# Mutating a nanobody against a Streptomyces nucleotidyltransferase domain

A protein surface that mixes exposed hydrocarbon with charged groups poses a double problem: a binder must cover the nonpolar side chains while leaving the polar ones with partners or water. The site studied here was of this kind. It lay across helices, strands and loops of a nucleotidyltransferase domain-containing protein from an unclassified Streptomyces, and the sequence used may represent just one domain.

Target sequence: MIRNVRIPSWLSSLLREAIFDFLGSTHCVEIFFFGSITRTAADQNGDVDILVIYEEGALKLAHAFCSHLRSLTTHPPLDVIALSRQEERETSFVAIVGAKRFWPPP

The starting binder was a 118-residue nanobody: QVQLQESGGGLVQAGGSLRLSCAASGTDIRNNVLGWYRQAPGKERELVAGITKDGGTSYADSVKSRFTISRDNAKNTVYLQMNSLKPEDTAVYYCAAIRLTRPPQFYWGQGTQVTVSS

The two are predicted to dock like this:
């Protein structure tokens, strides 16, 4: 069964606008949701957990992008963390937390 | 200063069981994503099992149903119960803790050897 992250359409649109406005045609990040928002029938109260994985050499852009994302909304708050591609390889963090891809789209 | 100390490794016959422990100091495991990884000779380190701060668990396909990750917050310790062990499970097993700060902080133990004889 393919399980898409169930997020409100307004949040999805907000994130896509942020990606377009901030990153333009640059494809140097991947974005995932993790935590309670990724669970069916799960408690979806509280923060939205977002993971940004960035390519080596894009640290400053990724850091600034994460700060931008955190400013987009307070209800729900966006808890954004970033990992380099190498850090993800070393830790398998996407797997350990059951993260679901948002960007690029599957 | 965060330290992770694995214990409970050893030699065991195929079909047997072991329980690995990872005692943490310098951090509260409640504030960490915790994982067990393993590295066999000549292979890359791989995630075996993980547990998130809210208790969600994940497992590698090769160990699913045989291994169980758990934690005891009072003892600040994470465990890996390994049942129905196979020679293919032979590896050095590492405990890891990930603190979701800005930037994230990654902590690794020194590893404990598990050897499964046929």
């Amino acid at each position: 069964m393919i399980r898409n992250v169930r997020i409100p359409s307004w949040l999805s649109s907000l994130l896509r606008e942020a990606i377009f406005d901030f990153l333009g045609s640059t494809h140097c990040v991947e974005i995932f949701f993790f935590g309670s928002i990724t669970r069916t029938a799960a408690d979806q109260n509280g923060d939205v957990d977002i993971l940004v994985i960035y390519e080596e050499g894009a640290l400053k852009l990724a850091h600034a992008f994460c700060s931008h994302l955190r400013s987009l909304t307070t209800h729900p708050p966006l808890d954004v963390i970033a990992l380099s591609r190498q850090e993800e390889r070393e830790t398998s963090f996407v797997a350990i937390v059951g993260a679901k891809r948002f960007w690029p789209p599957p | 200063q965060v330290q992770l100390q694995e214990s409970g490794g050893g030699l065991v016959q195929a079909g047997g069981s072991l329980r690995l422990s990872c005692a943490a100091s310098g951090t509260d495991i409640r504030n960490n994503v915790l994982g067990w990884y393993r590295q066999a000779p000549g292979k890359e380190r791989e995630l075996v099992a993980g547990i998130t701060k809210d208790g969600g668990t994940s497992y590698a396909d090769s160990v699913k149903s045989r291994f169980t990750i758990s934690r005891d917050n009072a003892k600040n310790t994470v465990y890996l119960q390994m049942n129905s062990l196979k020679p293919e499970d032979t590896a050095v097993y590492y405990c890891a803790a990930i603190r979701l700060t800005r930037p994230p902080q990654f902590y690794w133990g020194q590893g404990t050897q598990v050897t499964v004889s046929s």

All structures and changes in binding came from computational prediction, and none was measured experimentally. Residues were numbered sequentially along each chain, without an antibody numbering scheme. Every mutation was made in the nanobody, and each mutant was compared with the reference, meaning the best design up to that point.

## Valine 33 to isoleucine and isoleucine 98 to glutamate

In the starting design, Val33 of CDR1 rested against the target's Ile96 and Val97, and Ile98 of CDR3 against its Phe93. Mutating both was predicted to diminish binding greatly. Ile33 touched Phe93 and Ile96, Glu98 remained against Phe93, and the nanobody's Arg102 gained a salt bridge to the target's Asp79. Holding a carboxylate against a nonpolar ring probably carried a desolvation cost, although the two mutations were not separated.

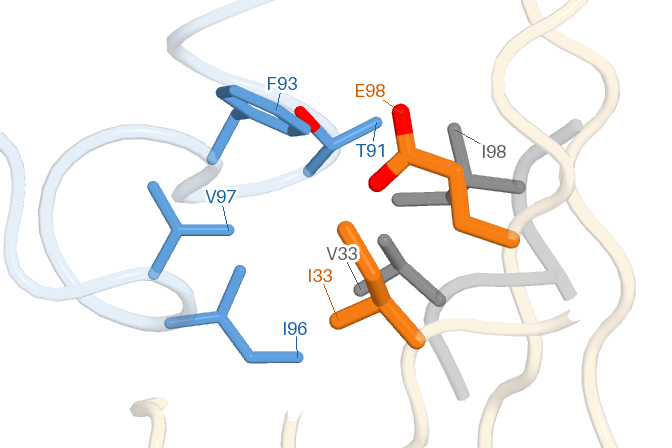
Valine 33 to isoleucine and isoleucine 98 to glutamate, with old side chains in gray, new ones in orange, and target residues Thr91, Phe93, Ile96 and Val97 in blue. Dashes in these pictures mark polar contacts in a single prediction; only those that persist from model to model count as bonds in the text.

## Serine 58 to aspartate

Ser58, in CDR2, formed a hydrogen bond to the backbone of the target's Ile96. The calculation disfavored aspartate here. Asp58 lost that bond and only grazed the target's Ala95, and new polar contacts elsewhere did not compensate. A carboxylate may have been a poor neighbor for backbone carbonyls, to which it cannot donate a hydrogen bond.

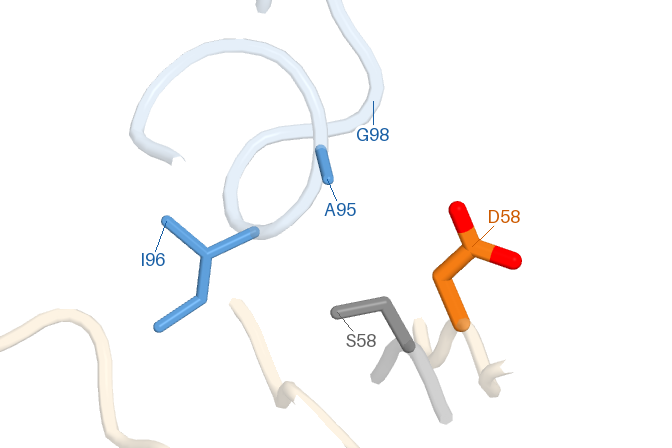
Serine 58 to aspartate, near target residues Ala95, Ile96 and Gly98.

## Arginine 102 to lysine

Arg102 of CDR3 lay against the target's Arg70, bringing two positive charges close together. Lysine left predicted binding essentially unchanged, and the reference was kept. Lys102 preserved both the contact and the like-charge pairing, which probably explained the indifference.

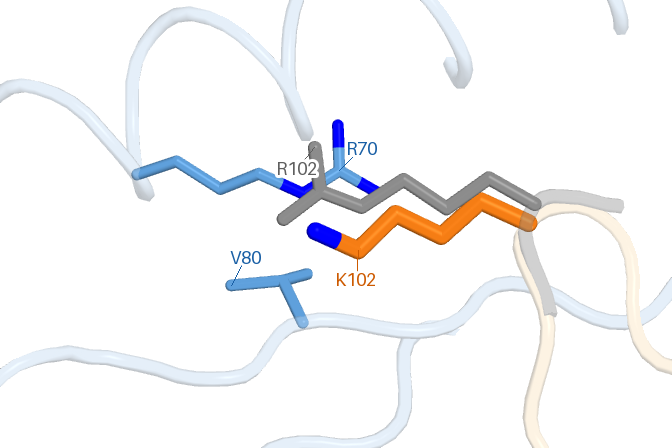
Arginine 102 to lysine, with target residues Arg70 and Val80.

## Glycine 50 to leucine and leucine 100 to proline

Gly50 of CDR2 just brushed the target's Ile96, while Leu100 of CDR3 contacted its Phe34 and Phe93. The double mutant was computed to be strongly unfavorable. It could not be placed reliably on the target, so no new contacts could be assigned. Leucine may have crowded the space beside Ile96, or proline may have distorted CDR3.

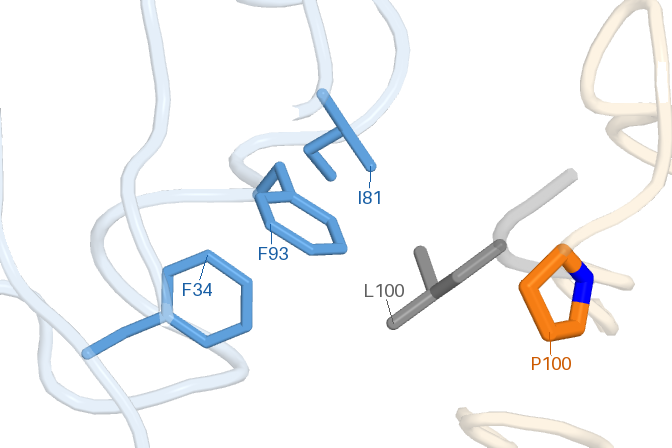
Leucine 100 to proline, superimposed on the earlier design's pose, with target residues Phe34, Ile81 and Phe93.

## Leucine 100 to glutamine and threonine 101 to glycine

Leu100 sat against the target's two phenylalanines, and its neighbor Thr101 made only glancing contact with the target's Ile81. Together, these mutations were predicted to boost binding, and the mutant became the reference. Gln100 now lay on Ile81, while Gly101 made no stable contact. The nanobody's Val33 also reached the target's Phe93, and its Ile98 reached Thr91. A more flexible loop may have settled more closely, but neither mutation could be credited alone.

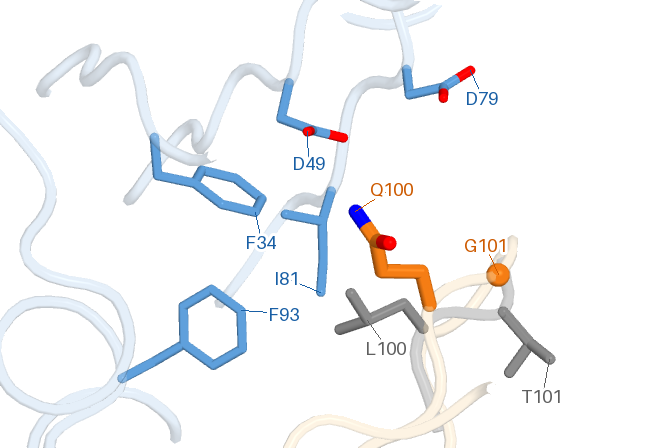
Leucine 100 to glutamine and threonine 101 to glycine, with target residues including Phe34, Ile81 and Phe93.

## Proline 104 to valine

Pro104, in CDR3, covered the target's strand residues Ile81 and Leu83. Valine was favored by the calculation and was carried forward. It kept both contacts, and the nanobody's Gln100 additionally reached the target's Phe34. A branched hydrocarbon side chain plausibly suited this aliphatic patch while freeing the backbone from the proline ring.

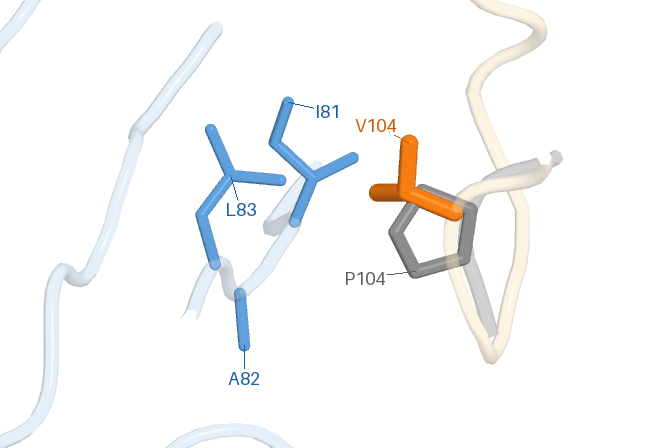
Proline 104 to valine, beside target residues Ile81, Ala82 and Leu83.

## Valine 33 to threonine

Val33 now touched the target's Phe93, Ile96 and Val97. Threonine was expected neither to help nor to hurt appreciably, so valine stayed. Thr33 retained Phe93 and Ile96 but lost Val97. The similar branched shape apparently made its hydroxyl tolerable.

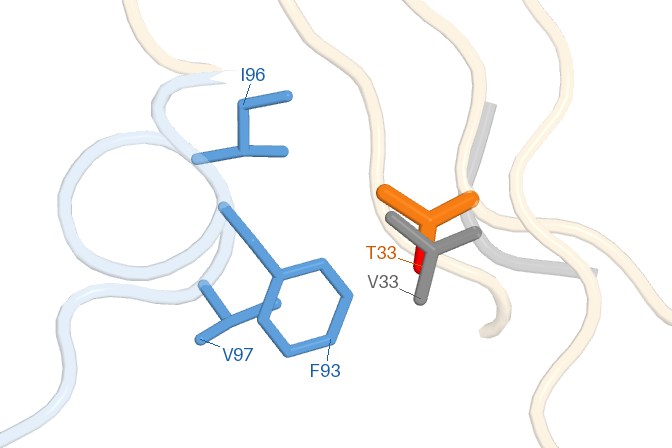
Valine 33 to threonine, among target residues Phe93, Ile96 and Val97.

## Valine 33 to alanine and serine 58 to arginine

Val33 had those same three partners, and Ser58 both touched the target's Ile96 and bonded to its backbone. This pair was expected to hurt binding severely. Ala33 scarcely reached Ile96, and the nanobody's Ile98 lost the target's Thr91. Arg58 bonded instead to the backbone of the target's Ala95 and lay against its Gly98. An underfilled hydrophobic patch was a likely cause, though arginine may have contributed.

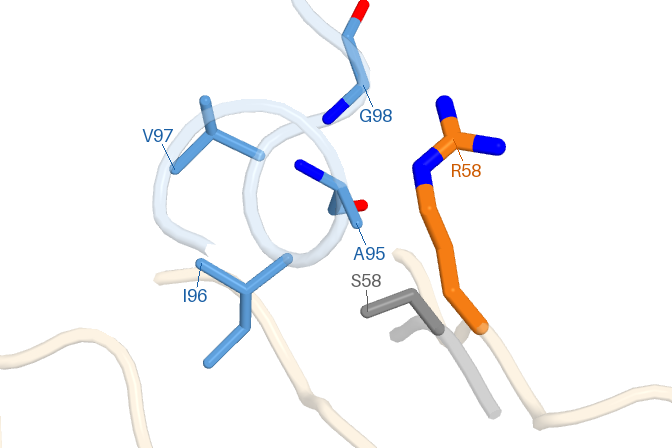
Serine 58 to arginine, with target residues Ala95, Ile96, Val97 and Gly98.

## Serine 58 to proline

The reference's Ser58, hydrogen bonded to the target's Ile96, was next mutated alone. Proline was computed to be unfavorable. It still touched Ile96 but made no hydrogen bond. It may have given up that bond without adding enough contact in return, or strained the nanobody's backbone.

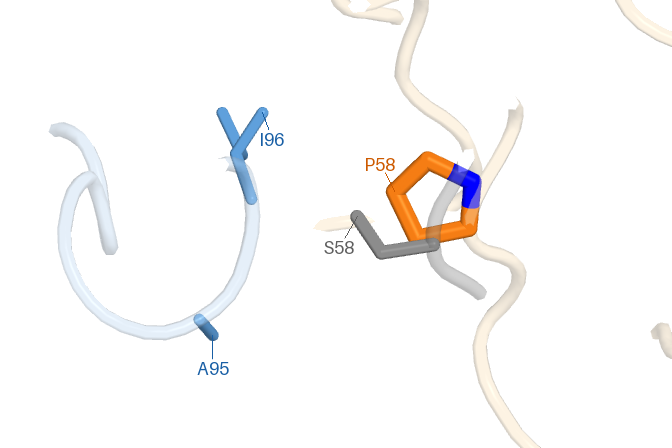
Serine 58 to proline, beside target residues Ala95 and Ile96.

## Glycine 101 to methionine and phenylalanine 106 to tyrosine

Gly101 lay at the fringe of the target's Ile81, and Phe106 of CDR3 spanned its Leu83, Glu87 and Thr91. The calculation disfavored the combination. Met101 found no lasting partner. Tyr106 kept Glu87 and Thr91 and gained a hydrogen bond to the target's Glu90, but lost Leu83. Reduced loop flexibility or a poorer fit of the hydroxylated ring could each have been responsible.

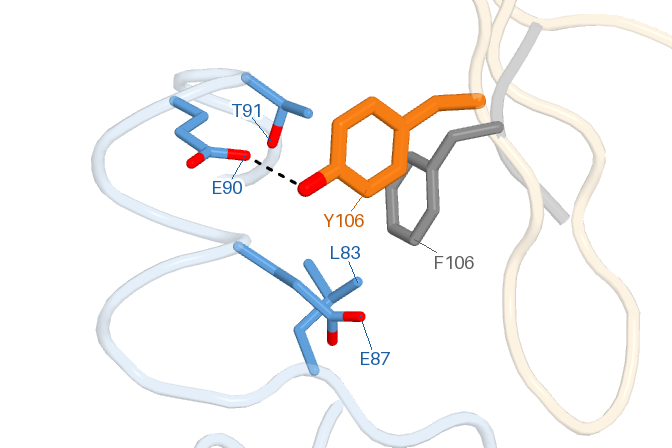
Phenylalanine 106 to tyrosine, with target residues Leu83, Glu87, Glu90 and Thr91.

## Isoleucine 98 to glutamine and glycine 101 to valine

The nanobody's Ile98 bridged the target's Thr91 and Phe93, while Gly101 hardly met the target. A large loss of binding was predicted for this mutant. Gln98 held only Phe93, and Val101 made no persistent contact. As with glutamate, a polar group at position 98 seemed ill suited to its nonpolar neighbor, but valine may also have stiffened the loop.

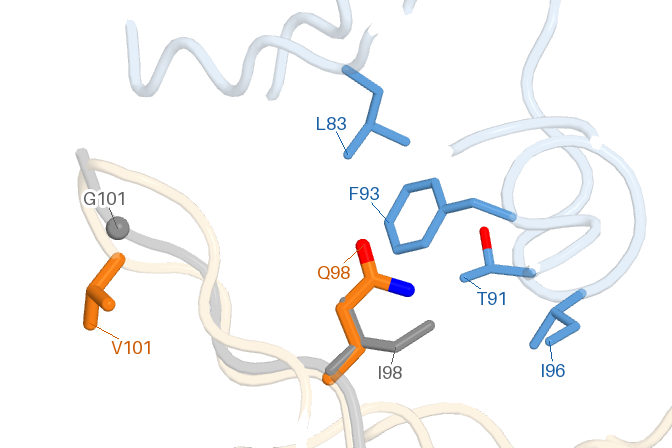
Isoleucine 98 to glutamine and glycine 101 to valine, with target residues Leu83, Thr91, Phe93 and Ile96.

## Serine 58 to lysine and arginine 102 to isoleucine

Ser58 bonded to the target's Ile96, and Arg102 faced its Arg70. Replacing both was strongly disfavored by the calculation. Lys58 exchanged the hydrogen bond for contact with the target's Ala95 and Ile96, while Ile102 stayed against Arg70. The like-charge pairing had disappeared, and the contacts did not readily explain so large a decline.

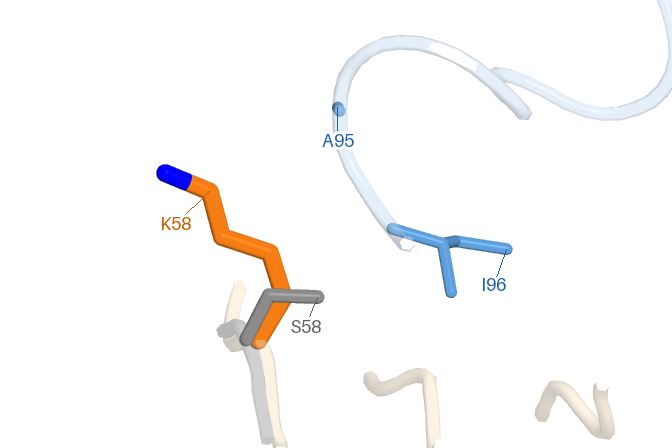
Serine 58 to lysine, beside target residues Ala95 and Ile96.

## Threonine 52 to tyrosine and serine 58 to asparagine

Both residues belonged to CDR2, with Thr52 touching the target's Val97 and Ser58 engaging its Ile96. The mutations were predicted to diminish binding. Yet Asn58 preserved the backbone hydrogen bond, and Tyr52 extended to the target's Phe34 and Gly35 while keeping Val97. The added contacts offered no explanation, although the bulky ring may have fitted awkwardly.

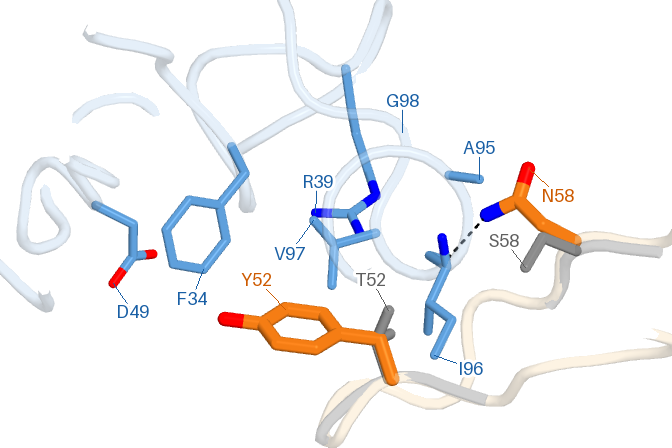
Threonine 52 to tyrosine and serine 58 to asparagine, with target residues including Phe34, Arg39, Ile96 and Val97.

## Serine 58 to lysine and phenylalanine 106 to isoleucine

Ser58 again started against the target's Ile96, and Phe106 against its Leu83, Glu87 and Thr91. This combination was computed to be favorable and became the reference. Lys58 lay along Ala95 and Ile96 without the hydrogen bond. Ile106 kept Glu87 and Thr91, and the framework residue Trp108 gained contact with the target's Glu90. The smaller residue at 106 may have allowed a closer approach, though neither mutation was tested alone. The result also suggested that Ile102, more than Lys58, had burdened the earlier lysine mutant.

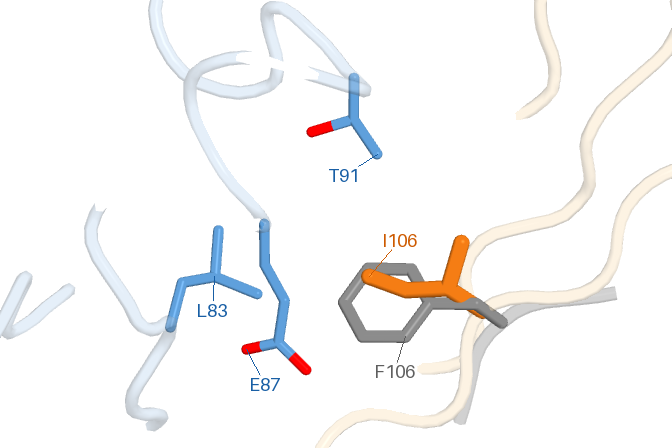
Phenylalanine 106 to isoleucine, with target residues Leu83, Glu87 and Thr91.

## Lysine 53 to proline and arginine 99 to aspartate

Neither Lys53 in CDR2 nor Arg99 in CDR3 consistently touched the target. Their replacement was computed to be about neutral and was not retained. The new residues also stayed clear of the interface, which probably explained the tolerance, although the nanobody's Gln100 shifted from the target's Phe34 to Phe93.

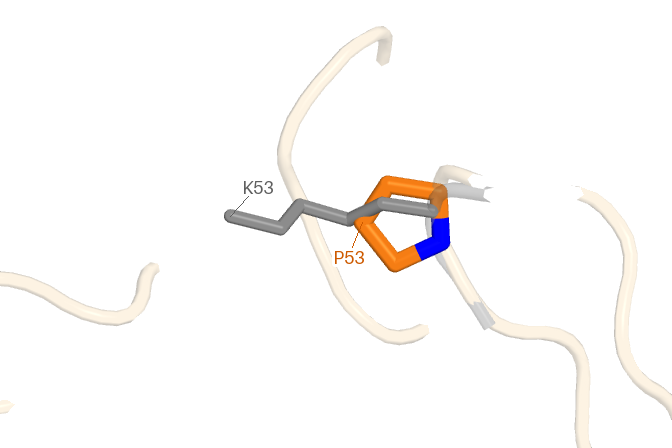
Lysine 53 to proline, with no target residue close enough to be drawn.

## Glycine 50 to arginine

Gly50 made only marginal contact with the target's Ile96. Arginine was expected to hurt binding badly, and no dependable complex emerged. Since the leucine-containing mutant had behaved similarly, the simplest inference was that position 50 had no room for a large side chain.

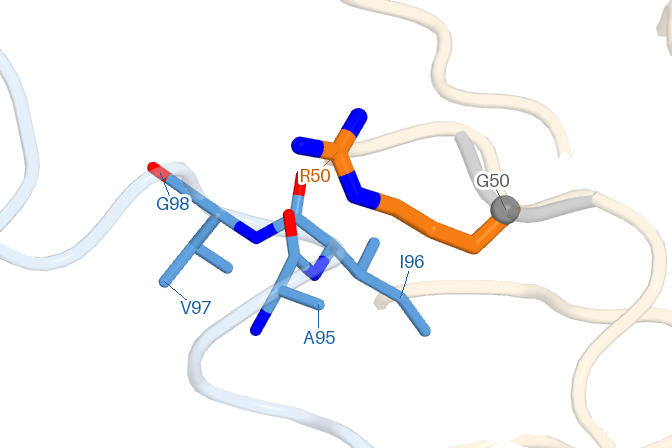
Glycine 50 to arginine, superimposed on the earlier design's pose, with target residues Ala95, Ile96, Val97 and Gly98.

## Glutamine 100 to leucine and arginine 102 to asparagine

Gln100 contacted the target's Phe34 and Ile81, and Arg102 remained beside its Arg70. Predicted binding hardly moved, and the reference stood. Leu100 lay on the target's Phe93, while Asn102 replaced the like-charge pairing with a hydrogen bond to Arg70. Either both positions were permissive or the two effects cancelled.

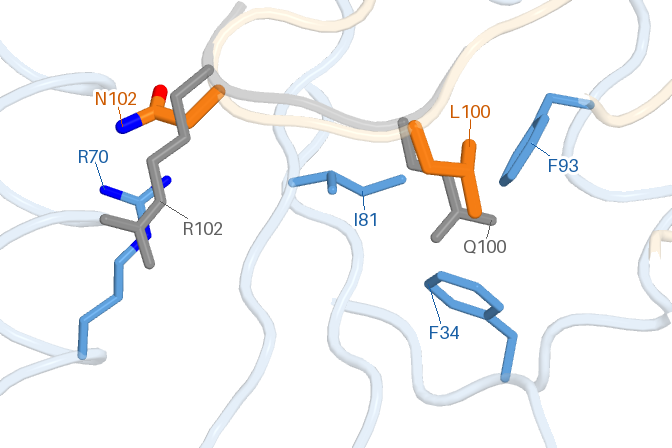
Glutamine 100 to leucine and arginine 102 to asparagine, with target residues Phe34, Arg70, Ile81 and Phe93.

## Valine 104 to alanine

Val104 rested on the target's Ile81 and Leu83. Shortening it to alanine was predicted to diminish binding. Ala104 reached only Ile81, and the nanobody's Gln100 lost the target's Phe34. A single methyl group was probably too small to cover both strand residues.

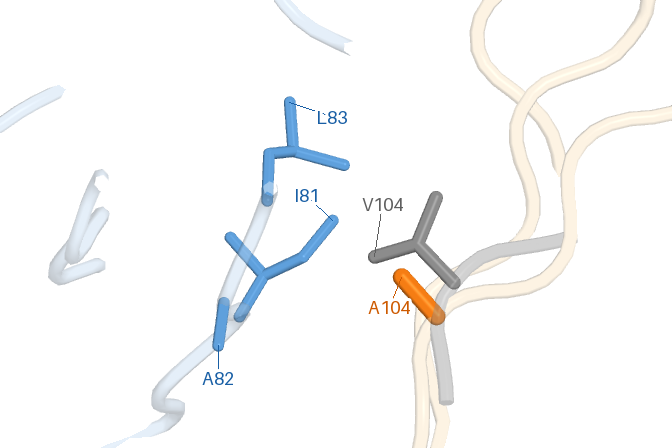
Valine 104 to alanine, beside target residues Ile81, Ala82 and Leu83.

## Lysine 58 to tyrosine

Lys58 lay along the target's Ala95 and Ile96. The calculation showed no real preference between it and tyrosine, so lysine was kept. Tyr58 touched the same two residues, suggesting that surface coverage mattered more here than positive charge.

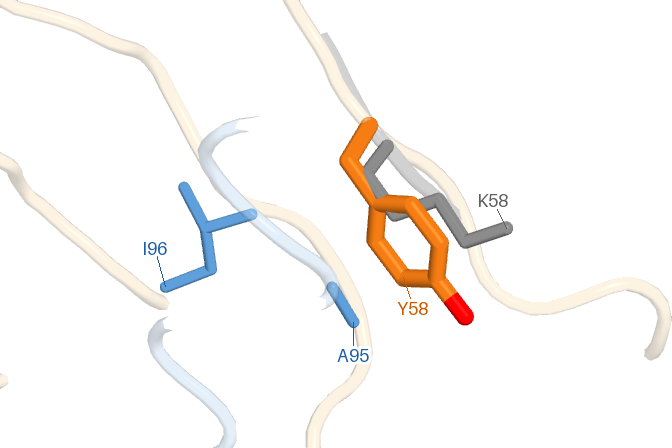
Lysine 58 to tyrosine, beside target residues Ala95 and Ile96.

## The resulting design

The best design differed from the start by five mutations: serine 58 to lysine, leucine 100 to glutamine, threonine 101 to glycine, proline 104 to valine and phenylalanine 106 to isoleucine. Together they were predicted to boost binding greatly, and the interface was modelled with confidence.

Final sequence: QVQLQESGGGLVQAGGSLRLSCAASGTDIRNNVLGWYRQAPGKERELVAGITKDGGTKYADSVKSRFTISRDNAKNTVYLQMNSLKPEDTAVYYCAAIRQGRPVQIYWGQGTQVTVSS

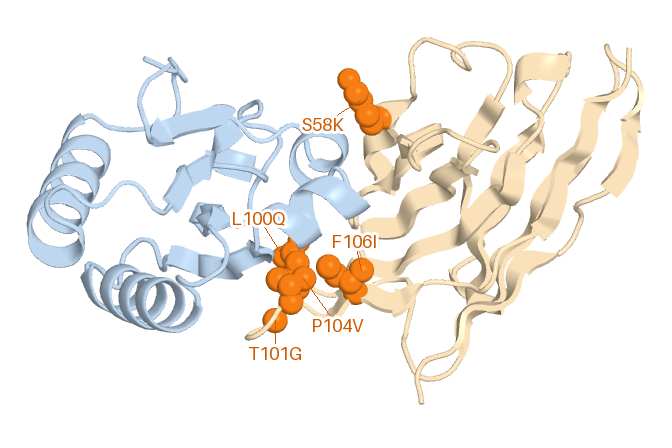
The final complex, with the target in pale blue, the nanobody in pale orange and the side chains that differ from the start as orange spheres.

## What the predictions favor at this site

The predictions favored compact, mostly nonpolar side chains over the target's hydrophobic surface. Its Phe93 and Ile96 were covered by the nanobody's Val33, for which threonine could substitute, and its Thr91 and Phe93 by Ile98. On the strand, Ile81 and Leu83 were served better by valine at 104 than by proline or alanine. Ile106 against the target's Glu87 and Thr91, Lys58 along its Ala95 and Ile96, and Gln100 with Gly101 near its Ile81 were favored only as parts of paired mutations. Tyrosine served equally well at 58, and polar residues were accepted at 102, opposite the target's Arg70.

The final interface also retained the hydrogen bond from the nanobody's Tyr37 to the target's Thr91 backbone, the salt bridge from Asp54 to the target's Arg39, and the contact of Leu47 with its Ser92 and Ile96, none of which was tested by mutation.

The calculations argued most directly against a large residue in place of Gly50, aspartate or proline at 58, and alanine at 104. With less certainty, because the mutations came in pairs, they also disfavored alanine at 33, tyrosine at 52, polar residues at 98, proline at 100, bulk at 101, isoleucine at 102 and tyrosine at 106.